# Designing a minibinder against a Mesorhizobium FkbM protein

The target was a methyltransferase FkbM domain-containing protein from Mesorhizobium. Its largely helical binding site combined hydrophobic surfaces with many arginines and lysines. All structures and binding outcomes here were computed rather than measured.

Target sequence: MRLRHRKFRARLKPYRDGKAHGVAGNPDEYVHRRNGPMAQLATKLARKTQQAADVLRTEGLGRFIQLSAWSLSEPLRSLWLRRRVGTDARQASSKLKAEGKRGLFIDCGSNIGQGYKYFSRYYTPDRYDYVLVEPNKNCLTHLHALRSENATMEIVVKAASVKDGHAELFGPPPDRSGPTHQGCSIVFGHNESLYQSLRFTPDLVETFSLSQMIRAKRELYDVVVLKLDVEGAEYEILDDMIRSGSHRDLYAAYVEFHSLTLHKSERRKKRVAESQIIYAFLKAGTRFSEWI

Starting binder, 78 residues with two helices: MDAEYLIFLYYDLAEFFQAAAMAARHLEEFEADDDDDGDEDAEELRSLLKSVLKDFPEQFREFLRAFREFERRARRRR

Folding the sequences together gives this model.
């Protein structure tokens, strides 16, 4: 077993500002029960195993949980997320390889493809088919460039929603948006401080039921992974998935919540909903992580 | 059972714990705000946190069972 490496440092207040990683070992407690060289080796291995158990037993469940929560602090969230995504992907990919099967990764809110570039390092295109969902047509040049590198990629120029239909896409016009064309949403009033000084005619975009897509894809793929970053529409979509049960059809979900970009009057309700959604996914046995 | 699978279970448990931490942070913010509109929201978060804490021991026991099996296999290799 490796010793705790030097990158893991614990020095911050637990759970309030939470900036440190703390998997702390107790002092070694050796029990000598054996004679001869093989017995001494077995004793050393048992002692190292006992040290891990001793942290859980002697320092307490509460301290173990406290250290784990501290490692999830926002300043270090990016590093933790990379390790989580890597571990999730390796477990799923190992199963898929053993069975000779492919998985599916659905990237909702693909924008210019930064999510694809991030997740394809872990959920690799040699093992996973990709569906990139982006209603903003200004992103398509970037997405088509990615598709030329991965012929199995499907690009869906629609907004993920609870139902098939149409919706207005609110956001800055192309000539006033940043280079990534961020900030577009089907939620009226999303990121309102950005739009207050400008008058826009919203684009009309097609929508589709994400829950129905997941259910249909689960019939073709044993592993379906979702990234959901849709600038405020996630709450209705995730609630619909929970009510329909399609959240159980996912291996993992990586979700960015946008309660801070909503009206103040909605913010409290959405923060309650975030907690309820996370718990519902975890209770269903679906891996869930807040994305960035 | 190898160490990578144990870490896989650990991350699932850690996200479960983070759900509890998130609910607790939001509850602290609501109570500090001293806003009458937030009383129902705060009660929903208290109820949720109670449910998470009620379910957490079973999730943790599953992790502990996996850890004991890992220990047992490590001893048998020698």
């Amino acid at each position: 077993m490796r010793l705790r490496h030097r990158k893991f440092r614990a020095r911050l207040k637990p759970y309030r500002d939470g900036k440190a990683h703390g998997v702390a070992g107790n002092p070694d407690e050796y029990v000598h029960r054996r004679n001869g060289p093989m017995a001494q080796l077995a004793t050393k291995l048992a002692r190292k195993t006992q040290q891990a158990a001793d942290v859980l037993r002697t320092e307490g469940l509460g301290r173990f949980i406290q250290l784990s929560a501290w490692s999830l602090s926002e300043p270090l969230r990016s590093l933790w997320l990379r390790r989580r995504v890597g571990t999730d992907a390796r477990q799923a990919s190992s199963k898929l390889k053993a069975e000779g099967k492919r998985g599916l990764f659905i990237d909702c809110g693909s924008n210019i493809g930064q999510g694809y570039k991030y997740f394809s390092r872990y959920y690799t295109p040699d093992r996973y088919d990709y569906v990139l969902v982006e209603p903003n047509k200004n992103c398509l040049t970037h997405l088509h460039a990615l598709r030329s590198e991965n012929a199995t990629m499907e690009i869906v120029v629609k907004a993920a929603s609870v139902k098939d239909g149409h919706a207005e896409l609110f956001g800055p016009p192309p000539d006033r948006s940043g280079p990534t064309h961020q900030g577009c949403s089907i939620v009226f009033g999303h990121n309102e401080s950005l739009y207050q000084s400008l008058r826009f005619t919203p684009d009309l975009v097609e929508t589709f039921s994400l829950s129905q897509m997941i259910r249909a894809k689960r019939e073709l793929y044993d592993v379906v992974v979702l990234k959901l970053d849709v600038e405020g529409a996630e709450y209705e979509i995730l609630d619909d998935m929970i009510r329909s049960g399609s959240h159980r059809d996912l291996y993992a979900a990586y979700v960015e919540f946008h309660s801070l970009t909503l009206h103040k009057s909605e913010r409290r309700k959405k923060r309650v909903a975030e907690s309820q959604i996370i718990y519902a996914f975890l209770k269903a046995g679906t891996r869930f992580s807040e994305w960035i | 059972m190898d160490a990578e699978y144990l870490i896989f279970l650990y991350y699932d448990l850690a996200e479960f714990f983070q759900a509890a931490a998130m609910a607790a942070r939001h509850l602290e913010e609501f109570e500090a705000d001293d806003d009458d509109d937030g009383d129902e929201d705060a009660e929903e978060l208290r109820s949720l946190l109670k449910s998470v804490l009620k379910d957490f021991p079973e999730q943790f026991r599953e992790f502990l069972r996996a850890f004991r099996e890992f220990e047992r296999r490590a001893r048998r290799r020698r």

Each variant was made from the best design so far and compared with it. Substitutions always refer to the binder.

## 1. Asp55Tyr and Arg75Trp

Asp55Tyr with Arg75Trp ranked worse than the start and was dropped. In the binder's second helix, Asp55 had hydrogen-bonded to target Tyr279 and formed a salt bridge with target Lys283, which neutral tyrosine cannot replace. Binder Arg75 had no consistent partner. The variant could not be placed reliably, leaving its contacts unknown.

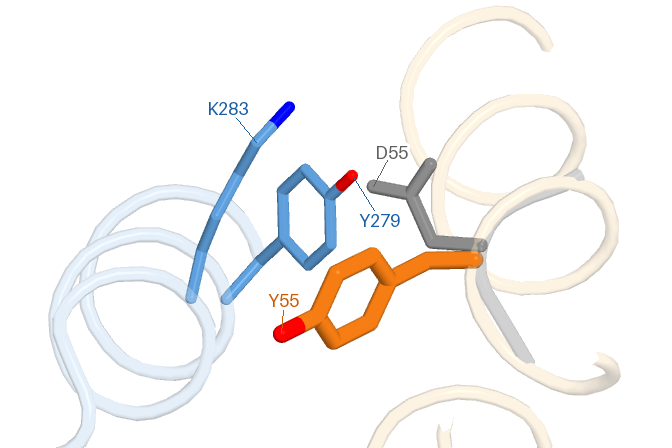
Asp55Tyr overlaid on the earlier pose, with the old side chain gray, the new one orange, and target Tyr279 and Lys283 blue. Throughout, dashed lines are the polar contacts of just the one model drawn; a bond that most other predictions lack is treated as absent in the text.

## 2. Phe8Leu and Glu15Leu

Phe8Leu and Glu15Leu, both in the first helix, were predicted to impair binding and were discarded. Binder Phe8 had rested against a target patch including Thr87, Gln91 and Arg287, while binder Glu15 paired with target Arg84. Removing that charge may have hurt, but the new pose was too uncertain to tell.

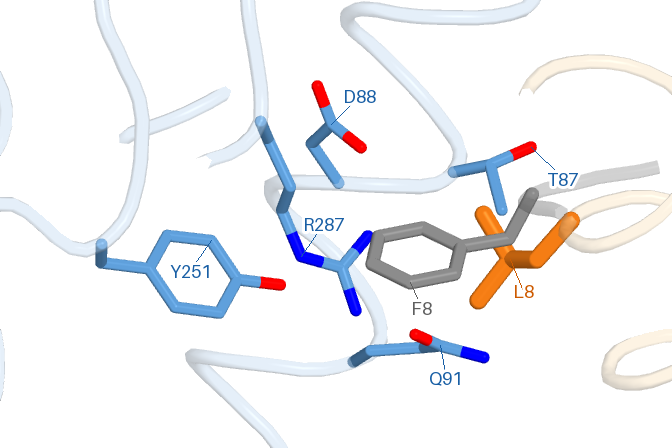
Phe8Leu with target Thr87, Asp88, Gln91, Tyr251 and Arg287.

## 3. Glu4Arg, Phe8Leu and Leu48Tyr

With Glu4Arg, Phe8Leu and Leu48Tyr, predicted binding was weaker, so the start remained best. Glu4Arg reversed a charge that had paired with target Arg90, and Leu48Tyr enlarged a side chain lying against target Ser275, Gln276 and Tyr279. Repulsion and crowding were plausible, though no dependable pose emerged.

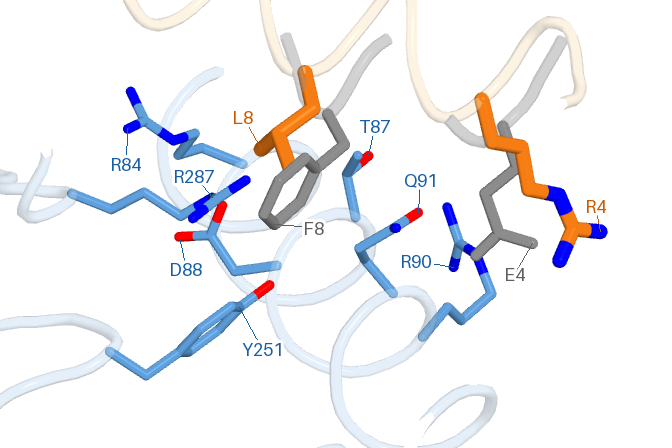
Phe8Leu and Glu4Arg with target residues including Thr87, Arg90 and Arg287.

## 4. Phe16Tyr, Met22Arg and Ala23Ile

Phe16Tyr, Met22Arg and Ala23Ile ranked far better, giving a new best design so far. In a shifted pose, binder Arg22 preserved methionine's contact with target Ile278 and added salt bridges to target Glu274 and Glu290. Arginine suits such a spot, having both a hydrocarbon stem and a positive tip.

Binder Tyr16 stayed against target Leu282 and hydrogen-bonded to its backbone, while binder Ile23 leaned on target Ser275, which alanine had only grazed. Any of these first-helix changes could have contributed.

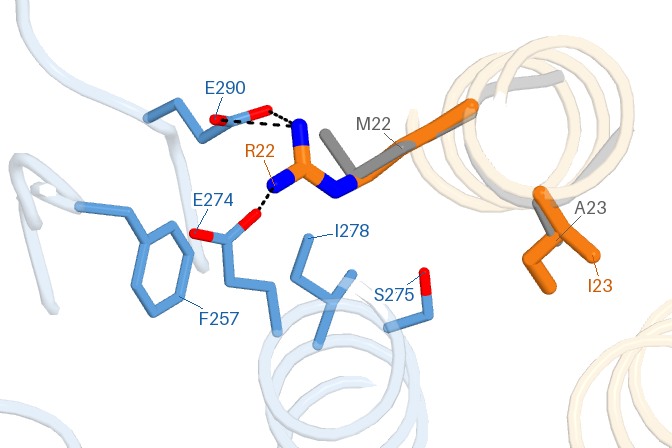
Met22Arg and Ala23Ile with target Glu274, Ser275, Ile278 and Glu290, the old binder overlaid on the new pose.

## 5. Ile7Tyr and Ala74Tyr

Ile7Tyr and Ala74Tyr left predicted binding essentially unchanged and were not kept. Although the pose moved, binder position 7 still only brushed target Thr87, and position 74 still lacked a partner. The larger rings apparently found little to grip.

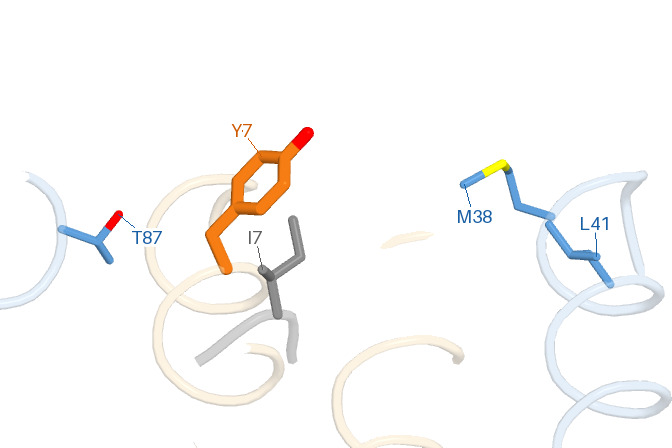
Ile7Tyr with target Met38, Leu41 and Thr87.

## 6. Phe30Tyr and Glu44Ala

Phe30Tyr plus Glu44Ala was predicted to destabilize the complex and was set aside. Binder Tyr30, late in the first helix, gained a hydrogen bond to the backbone of target Arg268 but lost phenylalanine's contact with target Val272. Shortening binder Glu44 also withdrew packing from that valine, and these losses may have outweighed the bond.

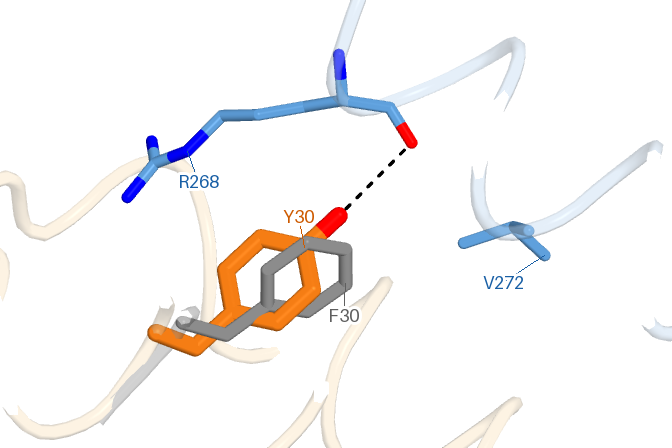
Phe30Tyr with target Arg268 and Val272, the old binder overlaid on the new pose.

## 7. Tyr11Glu and Asp34Arg

Tyr11Glu with Asp34Arg ranked about the same and was not adopted. Like the tyrosine, binder Glu11 touched target Trp80, Arg84 and Thr87. It added salt bridges to target Arg83 and Arg287 but approached the negative target Asp88, perhaps offsetting the gain. Binder loop position 34 made no lasting contact either way.

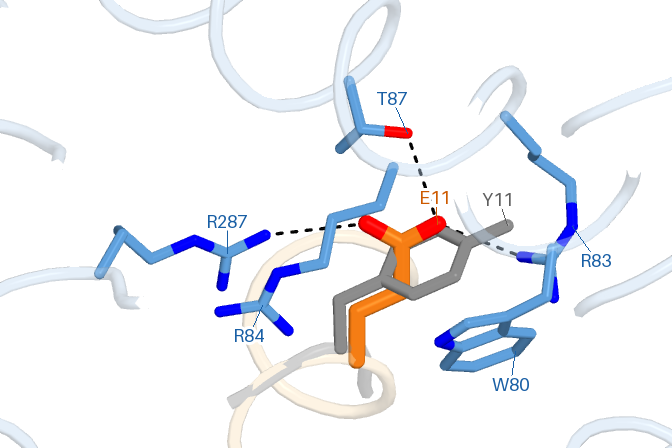
Tyr11Glu with target Trp80, Arg83, Arg84 and Arg287, the old binder overlaid on the new pose.

## 8. Asp12Met and Ser51Lys

Asp12Met and Ser51Lys were predicted to improve binding and were carried forward. Binder position 12 traded salt bridges with target Arg84 and Arg287 for hydrophobic contact with target Leu282, while binder position 51 remained against target Tyr279. As the pose shifted, target Gln91 exchanged binder Phe8 for Glu4 as a partner. These mixed changes did not clearly explain the gain.

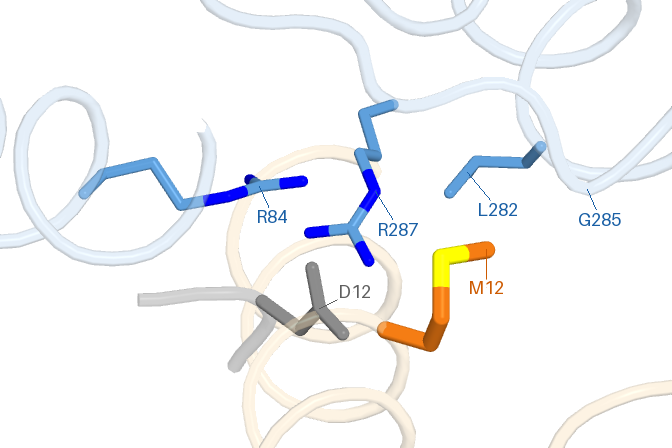
Asp12Met with target Arg84, Leu282, Gly285 and Arg287.

## 9. Asp33Glu and Asp41Asn

After Asp33Glu and Asp41Asn, predicted binding was stronger, and both were kept. In the binder's loop, Glu33 retained the salt bridge to target Arg268 and reached target Arg267 and Lys264, plausibly through its extra length. Binder Asn41 gave up a salt bridge to target Lys269 but still lay against it. Binder Asp39 also picked up a pairing with target Arg268.

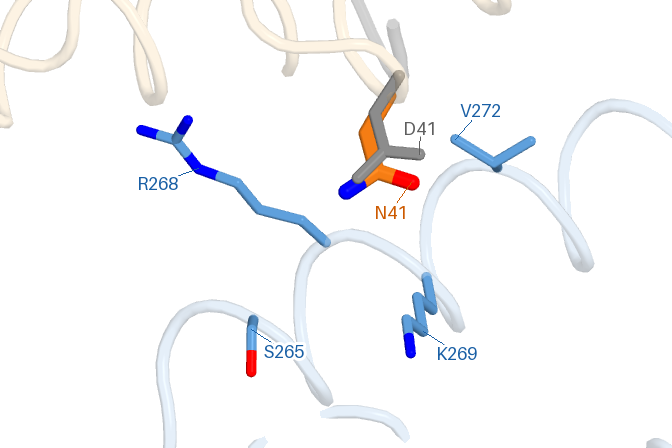
Asp41Asn with target Ser265, Arg268, Lys269 and Val272.

## 10. Phe8Ser, Tyr11Leu and Ala19Leu

Phe8Ser, Tyr11Leu and Ala19Leu were predicted to stabilize the complex and joined the best design so far. Binder Ser8 replaced ring packing with hydrogen bonds to target Gln91 and Arg287, and binder Leu11 held on to target Trp80 and Arg84. Binder Leu19 nestled against target Ser275, Ile278 and Tyr279, probably filling space alanine had left. The pose also shifted, adding contacts with target Leu41, Leu45 and Leu72. No single substitution could be credited.

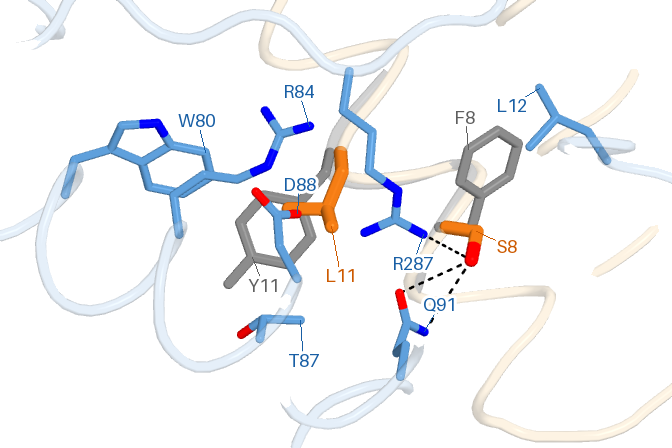
Tyr11Leu and Phe8Ser with target Trp80, Arg84, Gln91 and Arg287, the old binder overlaid on the new pose.

## 11. Tyr10Phe, Gln18Glu and Phe30Tyr

The variant carrying Tyr10Phe, Gln18Glu and Phe30Tyr ranked worse and was dropped. Binder position 10 let go of target Leu45 and Trp80. Binder Glu18 paired with target Arg84 but abandoned target Leu72 and Trp80, and binder Tyr30 lost target Arg271. The new polar contacts seemingly failed to repay the lost packing.

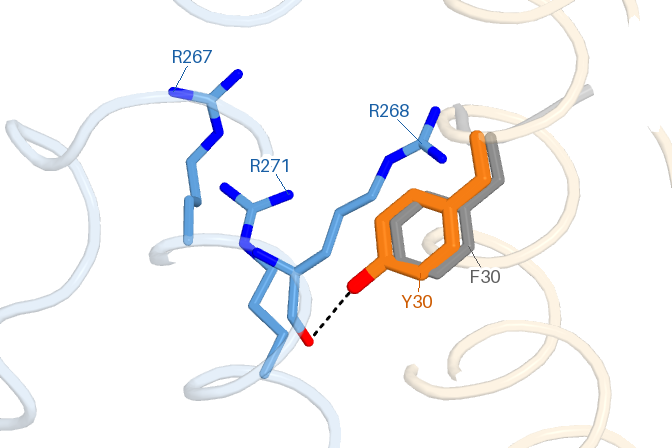
Phe30Tyr with target Arg267, Arg268 and Arg271, the old binder overlaid on the new pose.

## 12. Glu29Ile and Phe30Tyr

Glu29Ile and Phe30Tyr gave weaker predicted binding, and neither was retained. Target Arg271 lost both its salt bridge to binder Glu29 and its contact with the neighboring ring. Leaving this arginine largely unpartnered was a likely cost.

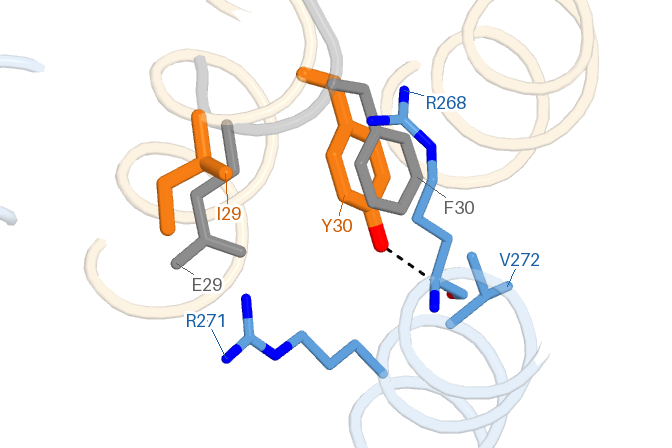
Phe30Tyr and Glu29Ile with target Arg268, Arg271 and Val272.

## 13. Tyr10Phe and Phe30Tyr

Together, Tyr10Phe and Phe30Tyr were predicted to impair binding and were discarded. Binder Phe10 kept target Trp80 but lost target Leu45. Binder Tyr30 again hydrogen-bonded to the backbone of target Arg268 while losing target Arg271. Thus predicted binding fell even without Gln18Glu.

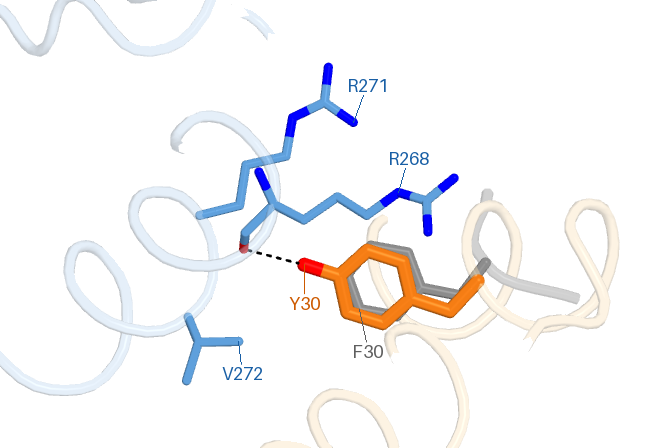
Phe30Tyr with target Arg268, Arg271 and Val272, the old binder overlaid on the new pose.

## 14. Met12Phe and Phe63Lys

Met12Phe with Phe63Lys ranked worse and was not kept. Binder Phe12 met target Leu282 more fully than methionine, which by then only skimmed it. However, binder Lys63 lost the ring's contacts with target Ala46 and Thr49, a small, uncharged patch that probably suited lysine poorly.

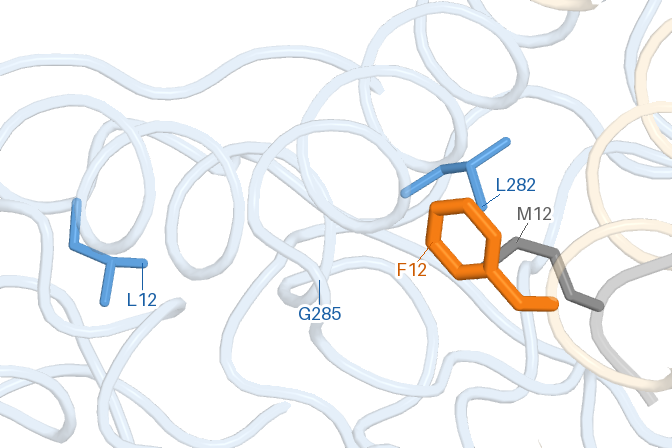
Met12Phe with target Leu12, Leu282 and Gly285.

## The final design and what the target wants

Variant 10 was the overall best and ranked far better than the start. It combined Phe8Ser, Tyr11Leu, Asp12Met, Phe16Tyr, Ala19Leu, Met22Arg, Ala23Ile, Asp33Glu, Asp41Asn and Ser51Lys in a confidently predicted interface.

Final sequence: MDAEYLISLYLMLAEYFQLAARIARHLEEFEAEDDDDGDENAEELRSLLKKVLKDFPEQFREFLRAFREFERRARRRR

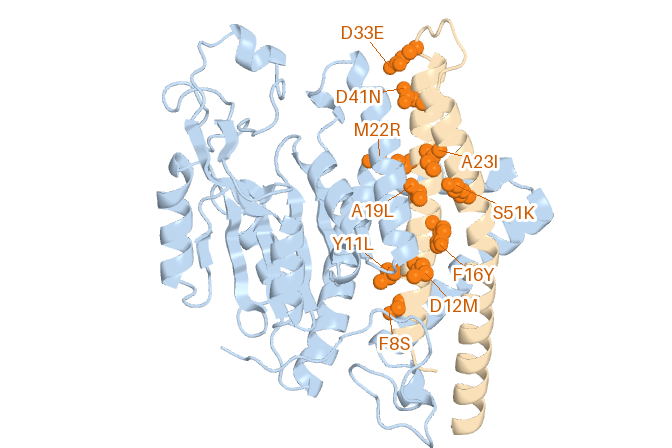
The final complex, with the target pale blue, the binder pale orange and side chains changed from the start as orange spheres.

The predictions favor hydrophobic packing along both binder helices. Binder Leu19, Ile23, Leu48 and Val52 covered the target helix around Ser275 and Tyr279, and binder Tyr10 and Leu11 met target Trp80. Binder Ile7, Phe17, Phe60 and Phe63 extended the interface across target residues between Met38 and Ser68.

They also favor matched polar groups on the binder: arginine at 22 for target Glu274 and Glu290, acids at 15 and 55 for target Arg84 and Lys283, and acids at 29, 33 and 39 for the target's Arg267, Arg268 and Arg271 cluster. A small hydrogen-bonding residue suited binder position 8.

The predictions argue against replacing the binder's acids at 15, 29 or 55 with bulky uncharged residues, or putting lysine at 63. They favor keeping binder Tyr10 and Phe30, since every variant with Tyr10Phe or Phe30Tyr ranked worse. Because substitutions always came in groups, each of these preferences remains an inference.